User: The target is a phasin family protein from Brevundimonas: MKKPVSDILQNAEANLRTGQEMAEASAFVVQKRLEKLAGAAVDPIRADHAEIGRMGSEKVEAFTASAGAASHAAFEMGEACTDIARRTTEQLQANLDALSRETNEAKRLALQTEQVAQFWGQAMVDGMALWSQGLSAQAKIMAPLHARVTENAKRLKD
The starting design is an 88-residue minibinder: SEELFKKIYDILIKILKEIERLIEEAEKRGEEGKEEKKKLEFFEDFTYFLIFNVVLLYLQYKNIKIFENFFKEYAGNPENIPLAFFLM

The predicted pose of the binder on its target:
Amino acid sequence: MKKPVSDILQNAEANLRTGQEMAEASAFVVQKRLEKLAGAAVDPIRADHAEIGRMGSEKVEAFTASAGAASHAAFEMGEACTDIARRTTEQLQANLDALSRETNEAKRLALQTEQVAQFWGQAMVDGMALWSQGLSAQAKIMAPLHARVTENAKRLKD
Amino acid sequence: SEELFKKIYDILIKILKEIERLIEEAEKRGEEGKEEKKKLEFFEDFTYFLIFNVVLLYLQYKNIKIFENFFKEYAGNPENIPLAFFLM
């Protein structure tokens, strides 16, 4: 509808594509690494110790980066929700005060109609902002995991 | 649940088409229809917002299903989930 709506939808599609790439790469990497572990059980001397060692160190690095992104996103989302709640409460209080001072029945109805329209108009804007922030956070949480698993898939194809 | 998203989407599209028809009727009345057109345009915007949320929820549902299917294929059993994470 508006350009911000289109951008949000494009980000959701990009996150879906990233998830698809991660799942495909993960399936391939899991298969190859199971082969490496089975080989190590049969022949420990000829085992691919470098690849087996990477299994552990990768989890620490990628998990830490993803967890850091998740922590930052949770803090930012909490701040956003708190700001929306505070602003909405302040507006509702102002709306009720204005409504209580209007004694003309026709004017009071018109005022209430405008207040309802404003409330839902702002709610739609706030909802889009939360979607945009959430999709950005989702992308940031997935990024270190996507990069690691796609790099591993590429390295293991030979 | 994919059928549920489609049903809701189709209902909202039908509502949107009816609102657009009513806006056209209000436009034909000129100044007499001006206030009705304004109200209908608000409901049209709200209907678009609902469709936007349904599409976004569907995309998130598909994203979750991708990961659910991956873990089902390799975990099959909750006991295998830690191994799948380790091997990724």
């Amino acid at each position: 509808m508006k350009k911000p709506v289109s951008d949000i939808l494009q980000n959701a599609e990009a996150n879906l594509r990233t998830g698809q790439e991660m799942a495909e790469a993960s399936a391939f990497v899991v298969q190859k690494r199971l082969e490496k572990l089975a080989g190590a059980a049969v022949d420990p001397i000829r085992a691919d110790h470098a690849e087996i060692g990477r299994m552990g160190s990768e989890k620490v690095e990628a998990f830490t980066a993803s967890a850091g992104a998740a922590s930052h996103a949770a803090f930012e989302m909490g701040e956003a929700c708190t700001d929306i709640a505070r602003r909405t409460t302040e507006q509702l209080q102002a709306n009720l005060d204005a409504l209580s001072r209007e004694t003309n029945e026709a004017k009071r109805l018109a005022l209430q109609t405008e207040q309802v329209a404003q409330f839902w108009g702002q709610a739609m804007v706030d909802g889009m902002a939360l979607w945009s922030q959430g999709l950005s956070a989702q992308a940031k949480i997935m990024a270190p995991l996507h990069a690691r698993v796609t790099e591993n898939a590429k390295r293991l194809k030979d | 649940s994919e059928e549920l998203f489609k049903k809701i989407y189709d209902i909202l599209i039908k509502i949107l088409k009816e609102i657009e028809r009513l806006i056209e009727e209000a436009e034909k009345r000129g100044e007499e229809g001006k206030e009705e057109k304004k109200k209908l345009e608000f409901f049209e915007d709200f209907t678009y917002f609902l469709i936007f949320n349904v599409v976004l929820l569907y995309l998130q549902y598909k994203n979750i299903k991708i990961f659910e299917n991956f873990f089902k294929e390799y975990a099959g059993n909750p006991e295998n989930i830690p191994l799948a994470f380790f091997l990724m």
Where do they meet?

Advisor: The binder's second helix lies along a largely nonpolar helical surface that includes target Leu9, Leu16, Met124 and Trp131. Its third helix reaches target Val30, Arg33, Leu34, Met55 and Lys59. All structures and binding changes here are computed rather than measured.

User: Binder Leu56 rests against target Ile8, Leu9 and Trp131. Is L56R harmful or helpful?

Advisor: Very harmful, according to the prediction. No reliable bound arrangement emerges, probably because arginine brings a charge into a greasy patch. The starting design remains the parent sequence, the one that changes build on.

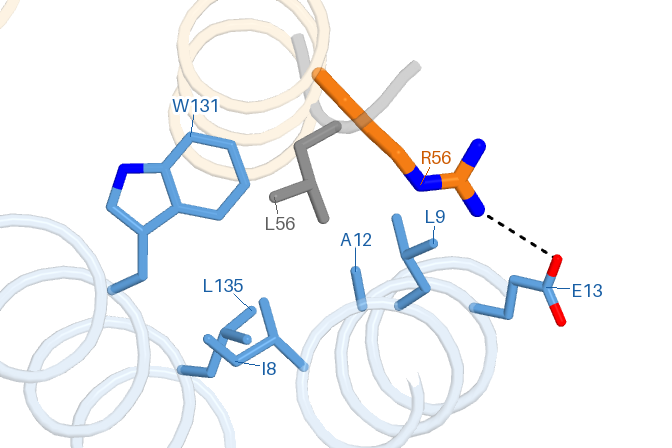
L56R near target Ile8, Leu9 and Trp131, with the old side chain gray, the new one orange and target residues blue. These views use one predicted model apiece and draw its polar contacts as dashes; the text counts only contacts that most of the models share.

User: Binder Tyr74, on the second helix, touches target Ala27. Assuming the Y74V design were built, would it beat the parent sequence?

Advisor: Most likely, yes: predicted binding improves, and Y74V is kept. Valine contacts target Val30, suggesting that a compact nonpolar side chain suits this spot.

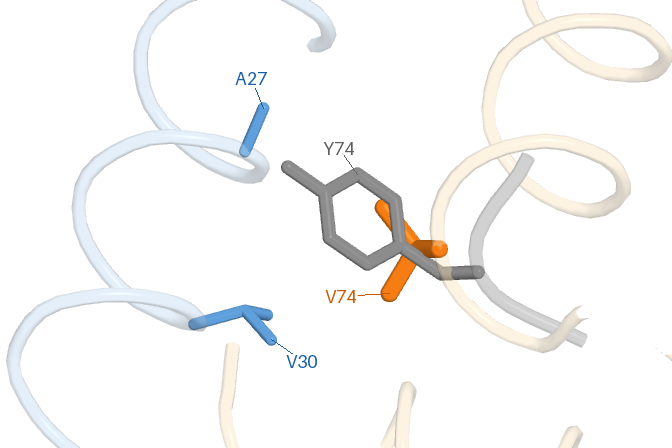
Y74V beside target Ala27 and Val30.

User: Binder Phe67 lies over target Gly19 and Met22. Is it correct to say that F67L outperforms the parent sequence?

Advisor: No, modelled performance is on par, so Phe67 stays. Leucine makes no consistent contact, and binder Asn63 loses its hydrogen bond to the backbone of target Asn15. Those interactions may contribute little.

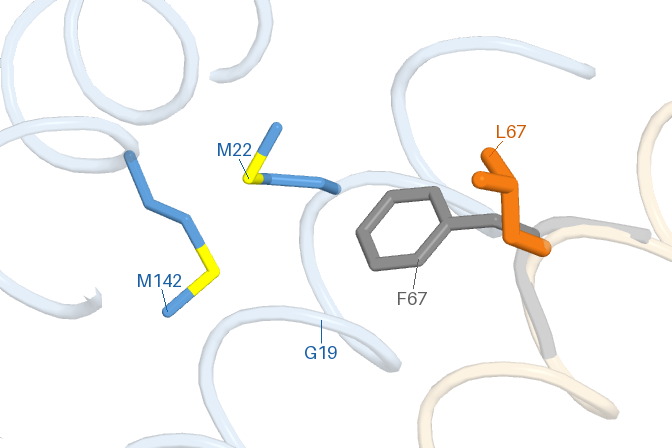
F67L with target Gly19, Met22 and Met142.

User: Binder Leu59 touches target Ala12, while binder Phe70 covers target Ala23, Ser26 and Ala27. Assess whether L59M/F70N damages binding.

Advisor: It does; predicted binding suffers, and the pair is dropped. Met59 reaches target Ala12 and Glu13, but Asn70 retains only Ala23. Elsewhere, binder Phe42 gains target Ala117, and binder Asn63 loses its backbone partner. Losing the ring's broad coverage could explain the decline, though neither change is tested alone.

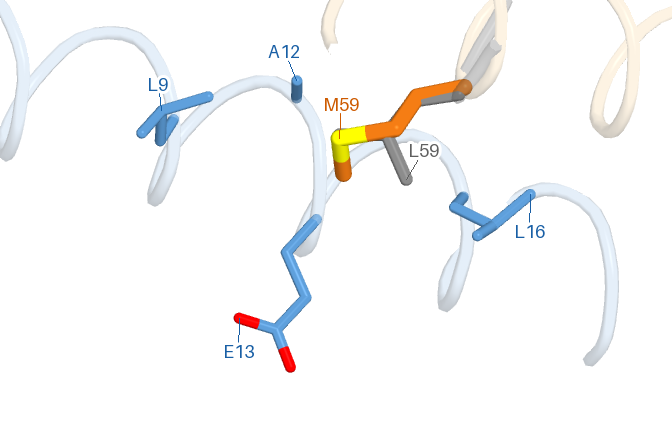
L59M among target Ala12, Glu13 and Leu16.

User: Binder Phe49 sits against target Met124. Does F49K/F70H, which also replaces the ring over target Ala23, Ser26 and Ala27, hurt binding?

Advisor: Yes, it is predicted to hurt badly, so the parent sequence stands. The model finds no convincing complex. Both changes put polar groups on mostly nonpolar surfaces, and either could be responsible.

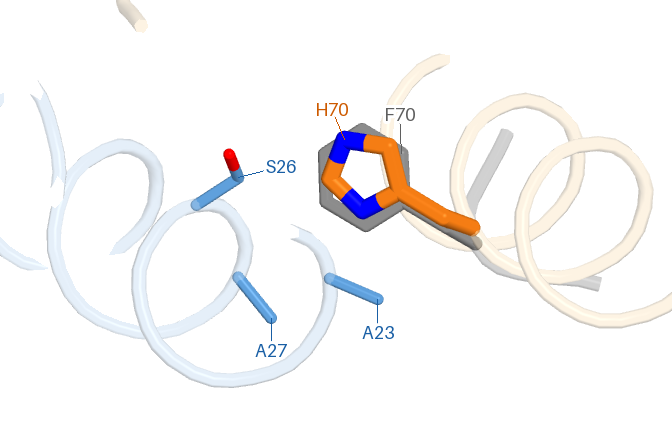
F70H with target Ala23, Ser26 and Ala27.

User: On the third helix, binder Leu87 nestles among target Val30, Leu34 and Met55, with a backbone hydrogen bond to Arg33. True or false: L87Y would boost affinity.

Advisor: False; expected affinity falls sharply, and Leu87 stays. The binder has no dependable placement, perhaps because tyrosine is too bulky and polar for this niche.

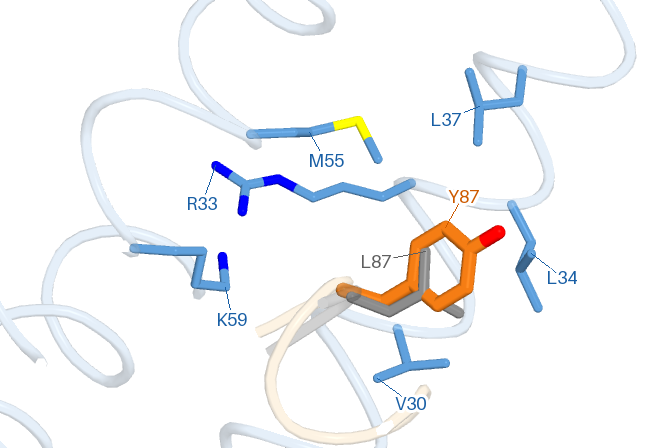
L87Y amid target Val30, Arg33, Leu34 and Met55.

User: Binder Phe46, on the second helix, has no lasting target contact. Is F46M harmful or helpful?

Advisor: Neither, going by the prediction, so it is not adopted. Methionine reaches target Trp120, but that added contact brings no evident benefit.

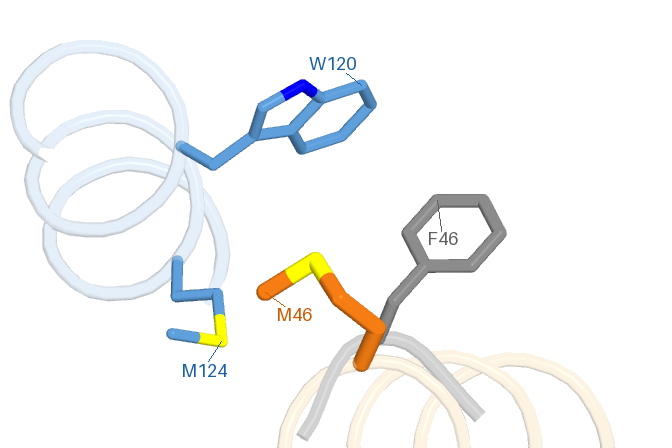
F46M near target Trp120 and Met124.

User: Back to binder Leu59, next to target Ala12. If L59K were built, would it beat the parent sequence?

Advisor: Probably not; it is predicted to fall far short and is discarded. No trustworthy binding geometry appears. Target Glu13 is nearby, but the cost of partly burying lysine may outweigh any attraction.

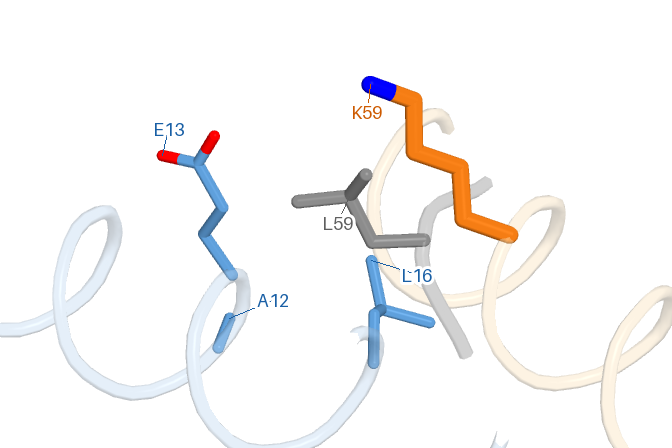
L59K beside target Ala12, Glu13 and Leu16.

User: F49L replaces the binder's ring on target Met124. Is it fair to say this design outperforms the parent sequence?

Advisor: No, it underperforms in the model, so Phe49 remains. Leucine still touches Met124, which suggests that the ring's broader surface matters as well as its greasiness.

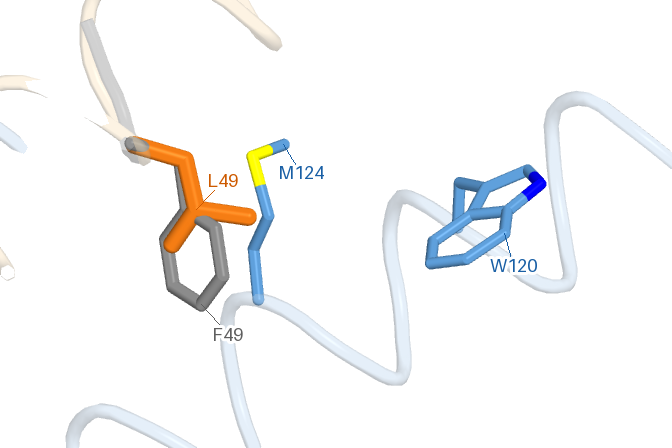
F49L with target Trp120 and Met124.

User: Binder Tyr48 has no regular partner, while binder Phe52 contacts target Val5, Ile8, Met128 and Trp131. Assess whether Y48E/F52L damages binding.

Advisor: It doesn't; computed binding improves, and both changes join the parent sequence. Glu48 forms a salt bridge with target Lys2, and Leu52 fits against target Val5, Leu9 and Met128. Binder Phe49 also gains target Gly127 and Met128. The charge pair, the repacking or both could be behind the gain.

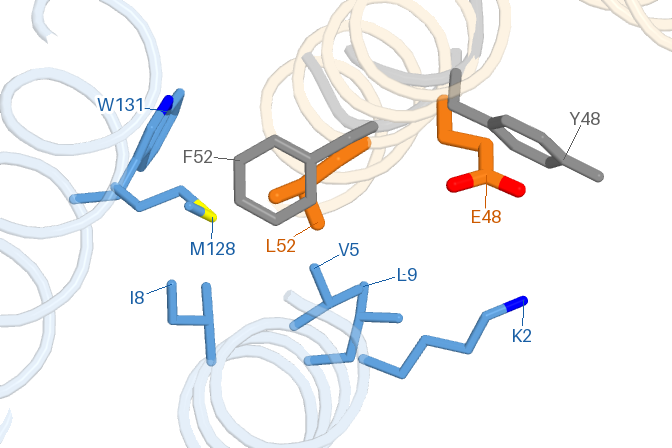
Y48E/F52L with target Lys2, Val5, Leu9 and Met128.

User: Binder Asn63 now leans on target Leu16. Does N63L hurt binding?

Advisor: No, it is predicted to help, and it is carried forward. Leucine keeps Leu16 and adds target Gln138. A nonpolar side chain is plausibly a better neighbor for Leu16 than an amide, which must shed water to sit there.

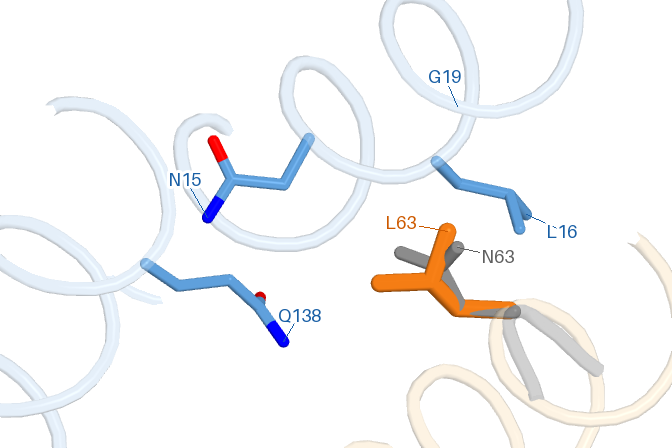
N63L near target Leu16 and Gln138.

User: Binder Leu52 touches target Val5, Leu9 and Met128, and binder Asn53 hydrogen-bonds to target Trp131. True or false: L52W/N53W would boost affinity.

Advisor: False; modelled affinity drops steeply, and neither is kept. Trp52 holds Val5 and Leu9 but loses Met128, while Trp53 touches Trp131 without the hydrogen bond. Binder Phe46 loses a contact it now has with target Met124, and binder Phe49 loses target Gly127 and Met128. Two large rings may wedge the helices apart, though their separate effects are unknown.

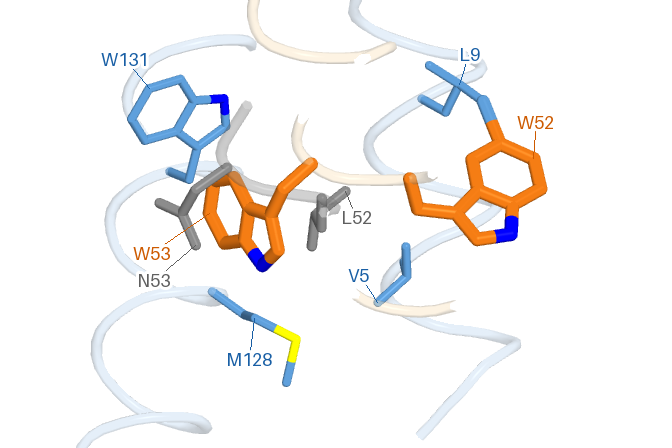
L52W/N53W among target Val5, Leu9, Met128 and Trp131.

User: Binder Leu87 currently contacts target Val30 and Leu34, with its backbone bonded to Arg33. Is L87K harmful or helpful?

Advisor: Severely harmful, the model suggests, so leucine stays. No credible docked structure results. As with tyrosine, a longer side chain with a polar tip seems ill suited to this hydrophobic niche, and target Arg33 may also repel lysine.

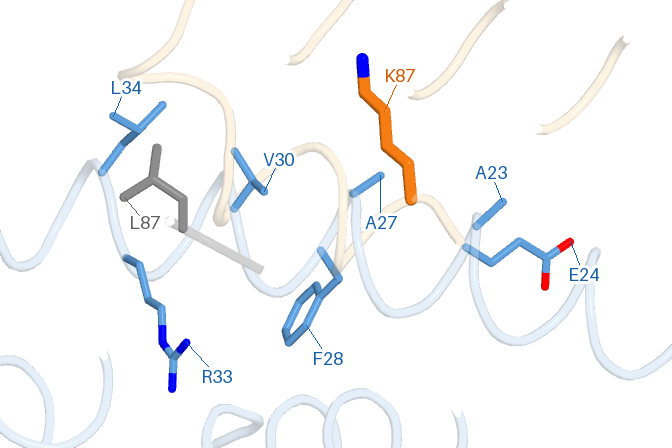
L87K laid onto the earlier design's pose, with target Val30, Arg33 and Leu34.

User: Binder Phe86 rests on target Met55 and makes a backbone hydrogen bond to Lys59. Assuming F86Y were built, would it beat the parent sequence?

Advisor: Probably not; they are predicted to be even, and Phe86 is retained. Tyrosine preserves both interactions, so its hydroxyl appears to matter little.

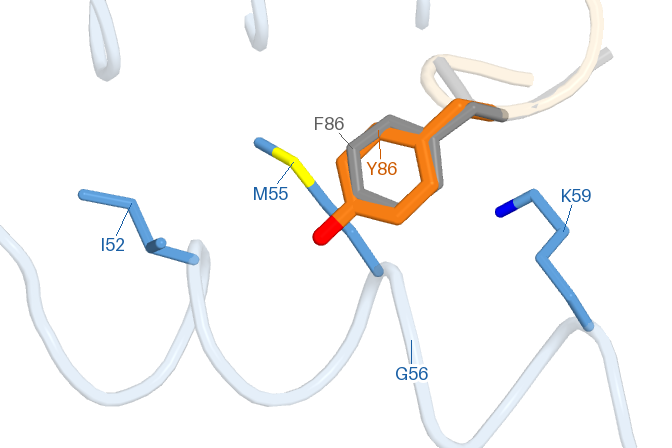
F86Y beside target Met55 and Lys59.

User: Binder Gln60 lies against target Trp131 and hydrogen-bonds to Gln138. Is it correct that Q60Y outperforms the parent sequence?

Advisor: No, its computed binding is weaker, so Gln60 stays. Tyrosine only grazes Gln138, and binder Phe67 loses target Gly19. The rigid ring probably cannot reproduce glutamine's combination of packing and hydrogen bonding.

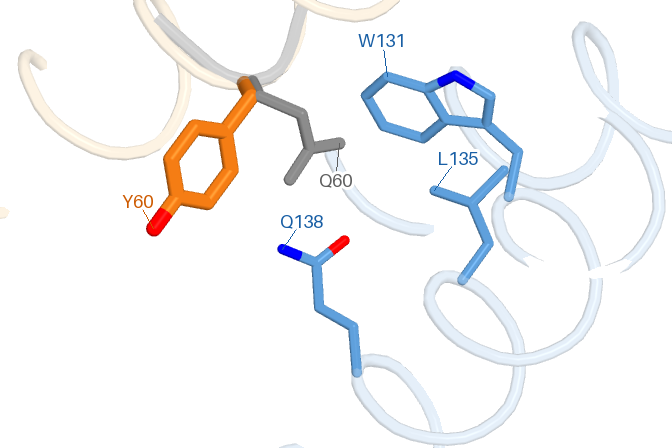
Q60Y with target Trp131, Leu135 and Gln138.

User: Binder Leu52 still sits among target Val5, Leu9 and Met128. Assess whether L52Y damages binding.

Advisor: It doesn't; predicted binding is stable, and the parent sequence is unchanged. Tyrosine keeps Val5 and Met128 but not Leu9, and binder Phe49 loses target Gly127. A ring seems tolerable here, which cautions against crediting the Y48E/F52L gain simply to leucine's smaller size.

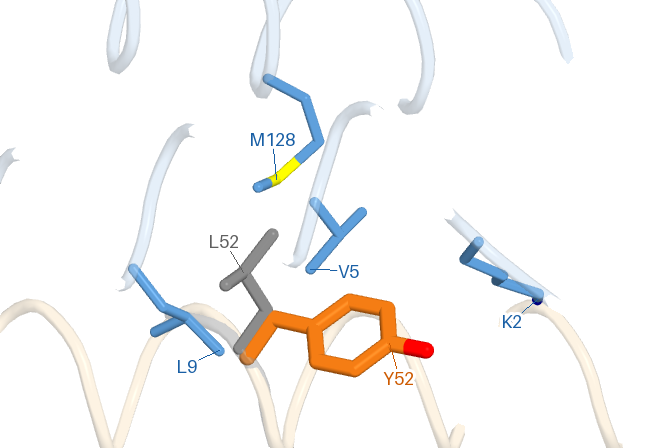
L52Y near target Val5, Leu9 and Met128.

User: Which design comes out best overall?

Advisor: The one carrying Y48E/F52L/N63L/Y74V: SEELFKKIYDILIKILKEIERLIEEAEKRGEEGKEEKKKLEFFEDFTEFLILNVVLLYLQYKLIKIFENFFKEVAGNPENIPLAFFLM
Its interface is confidently modelled, and it is predicted to bind far better than the starting design.

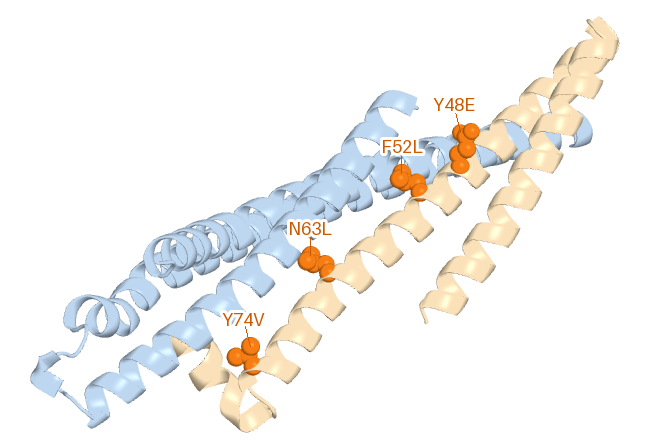
The whole final complex, with the target pale blue, the binder pale orange and side chains that differ from the start as orange spheres.

User: What does this target want from a binder?

Advisor: The predictions favor a long nonpolar face on the binder's second helix: an aromatic Phe49 against target Met124 and Met128, Leu56 against target Ile8, Leu9 and Trp131, an uncharged Leu59, Leu63 beside target Leu16, and a compact Val74 by target Val30. Binder Phe70 may matter too, though it is only changed in pairs. On the third helix, they favor Leu87 against target Val30 and Leu34.

Polar binder residues are favored where they have partners: Gln60 with target Gln138 and, less certainly, Asn53 with target Trp131 and Glu48 with target Lys2. The binder tolerates methionine at 46, leucine at 67, and tyrosine at 52 or 86, without predicted gain. The predictions argue against positive charge at 56, 59 or 87, tyrosine at 60 or 87, trimming Phe49 to leucine, and paired tryptophans at 52 and 53.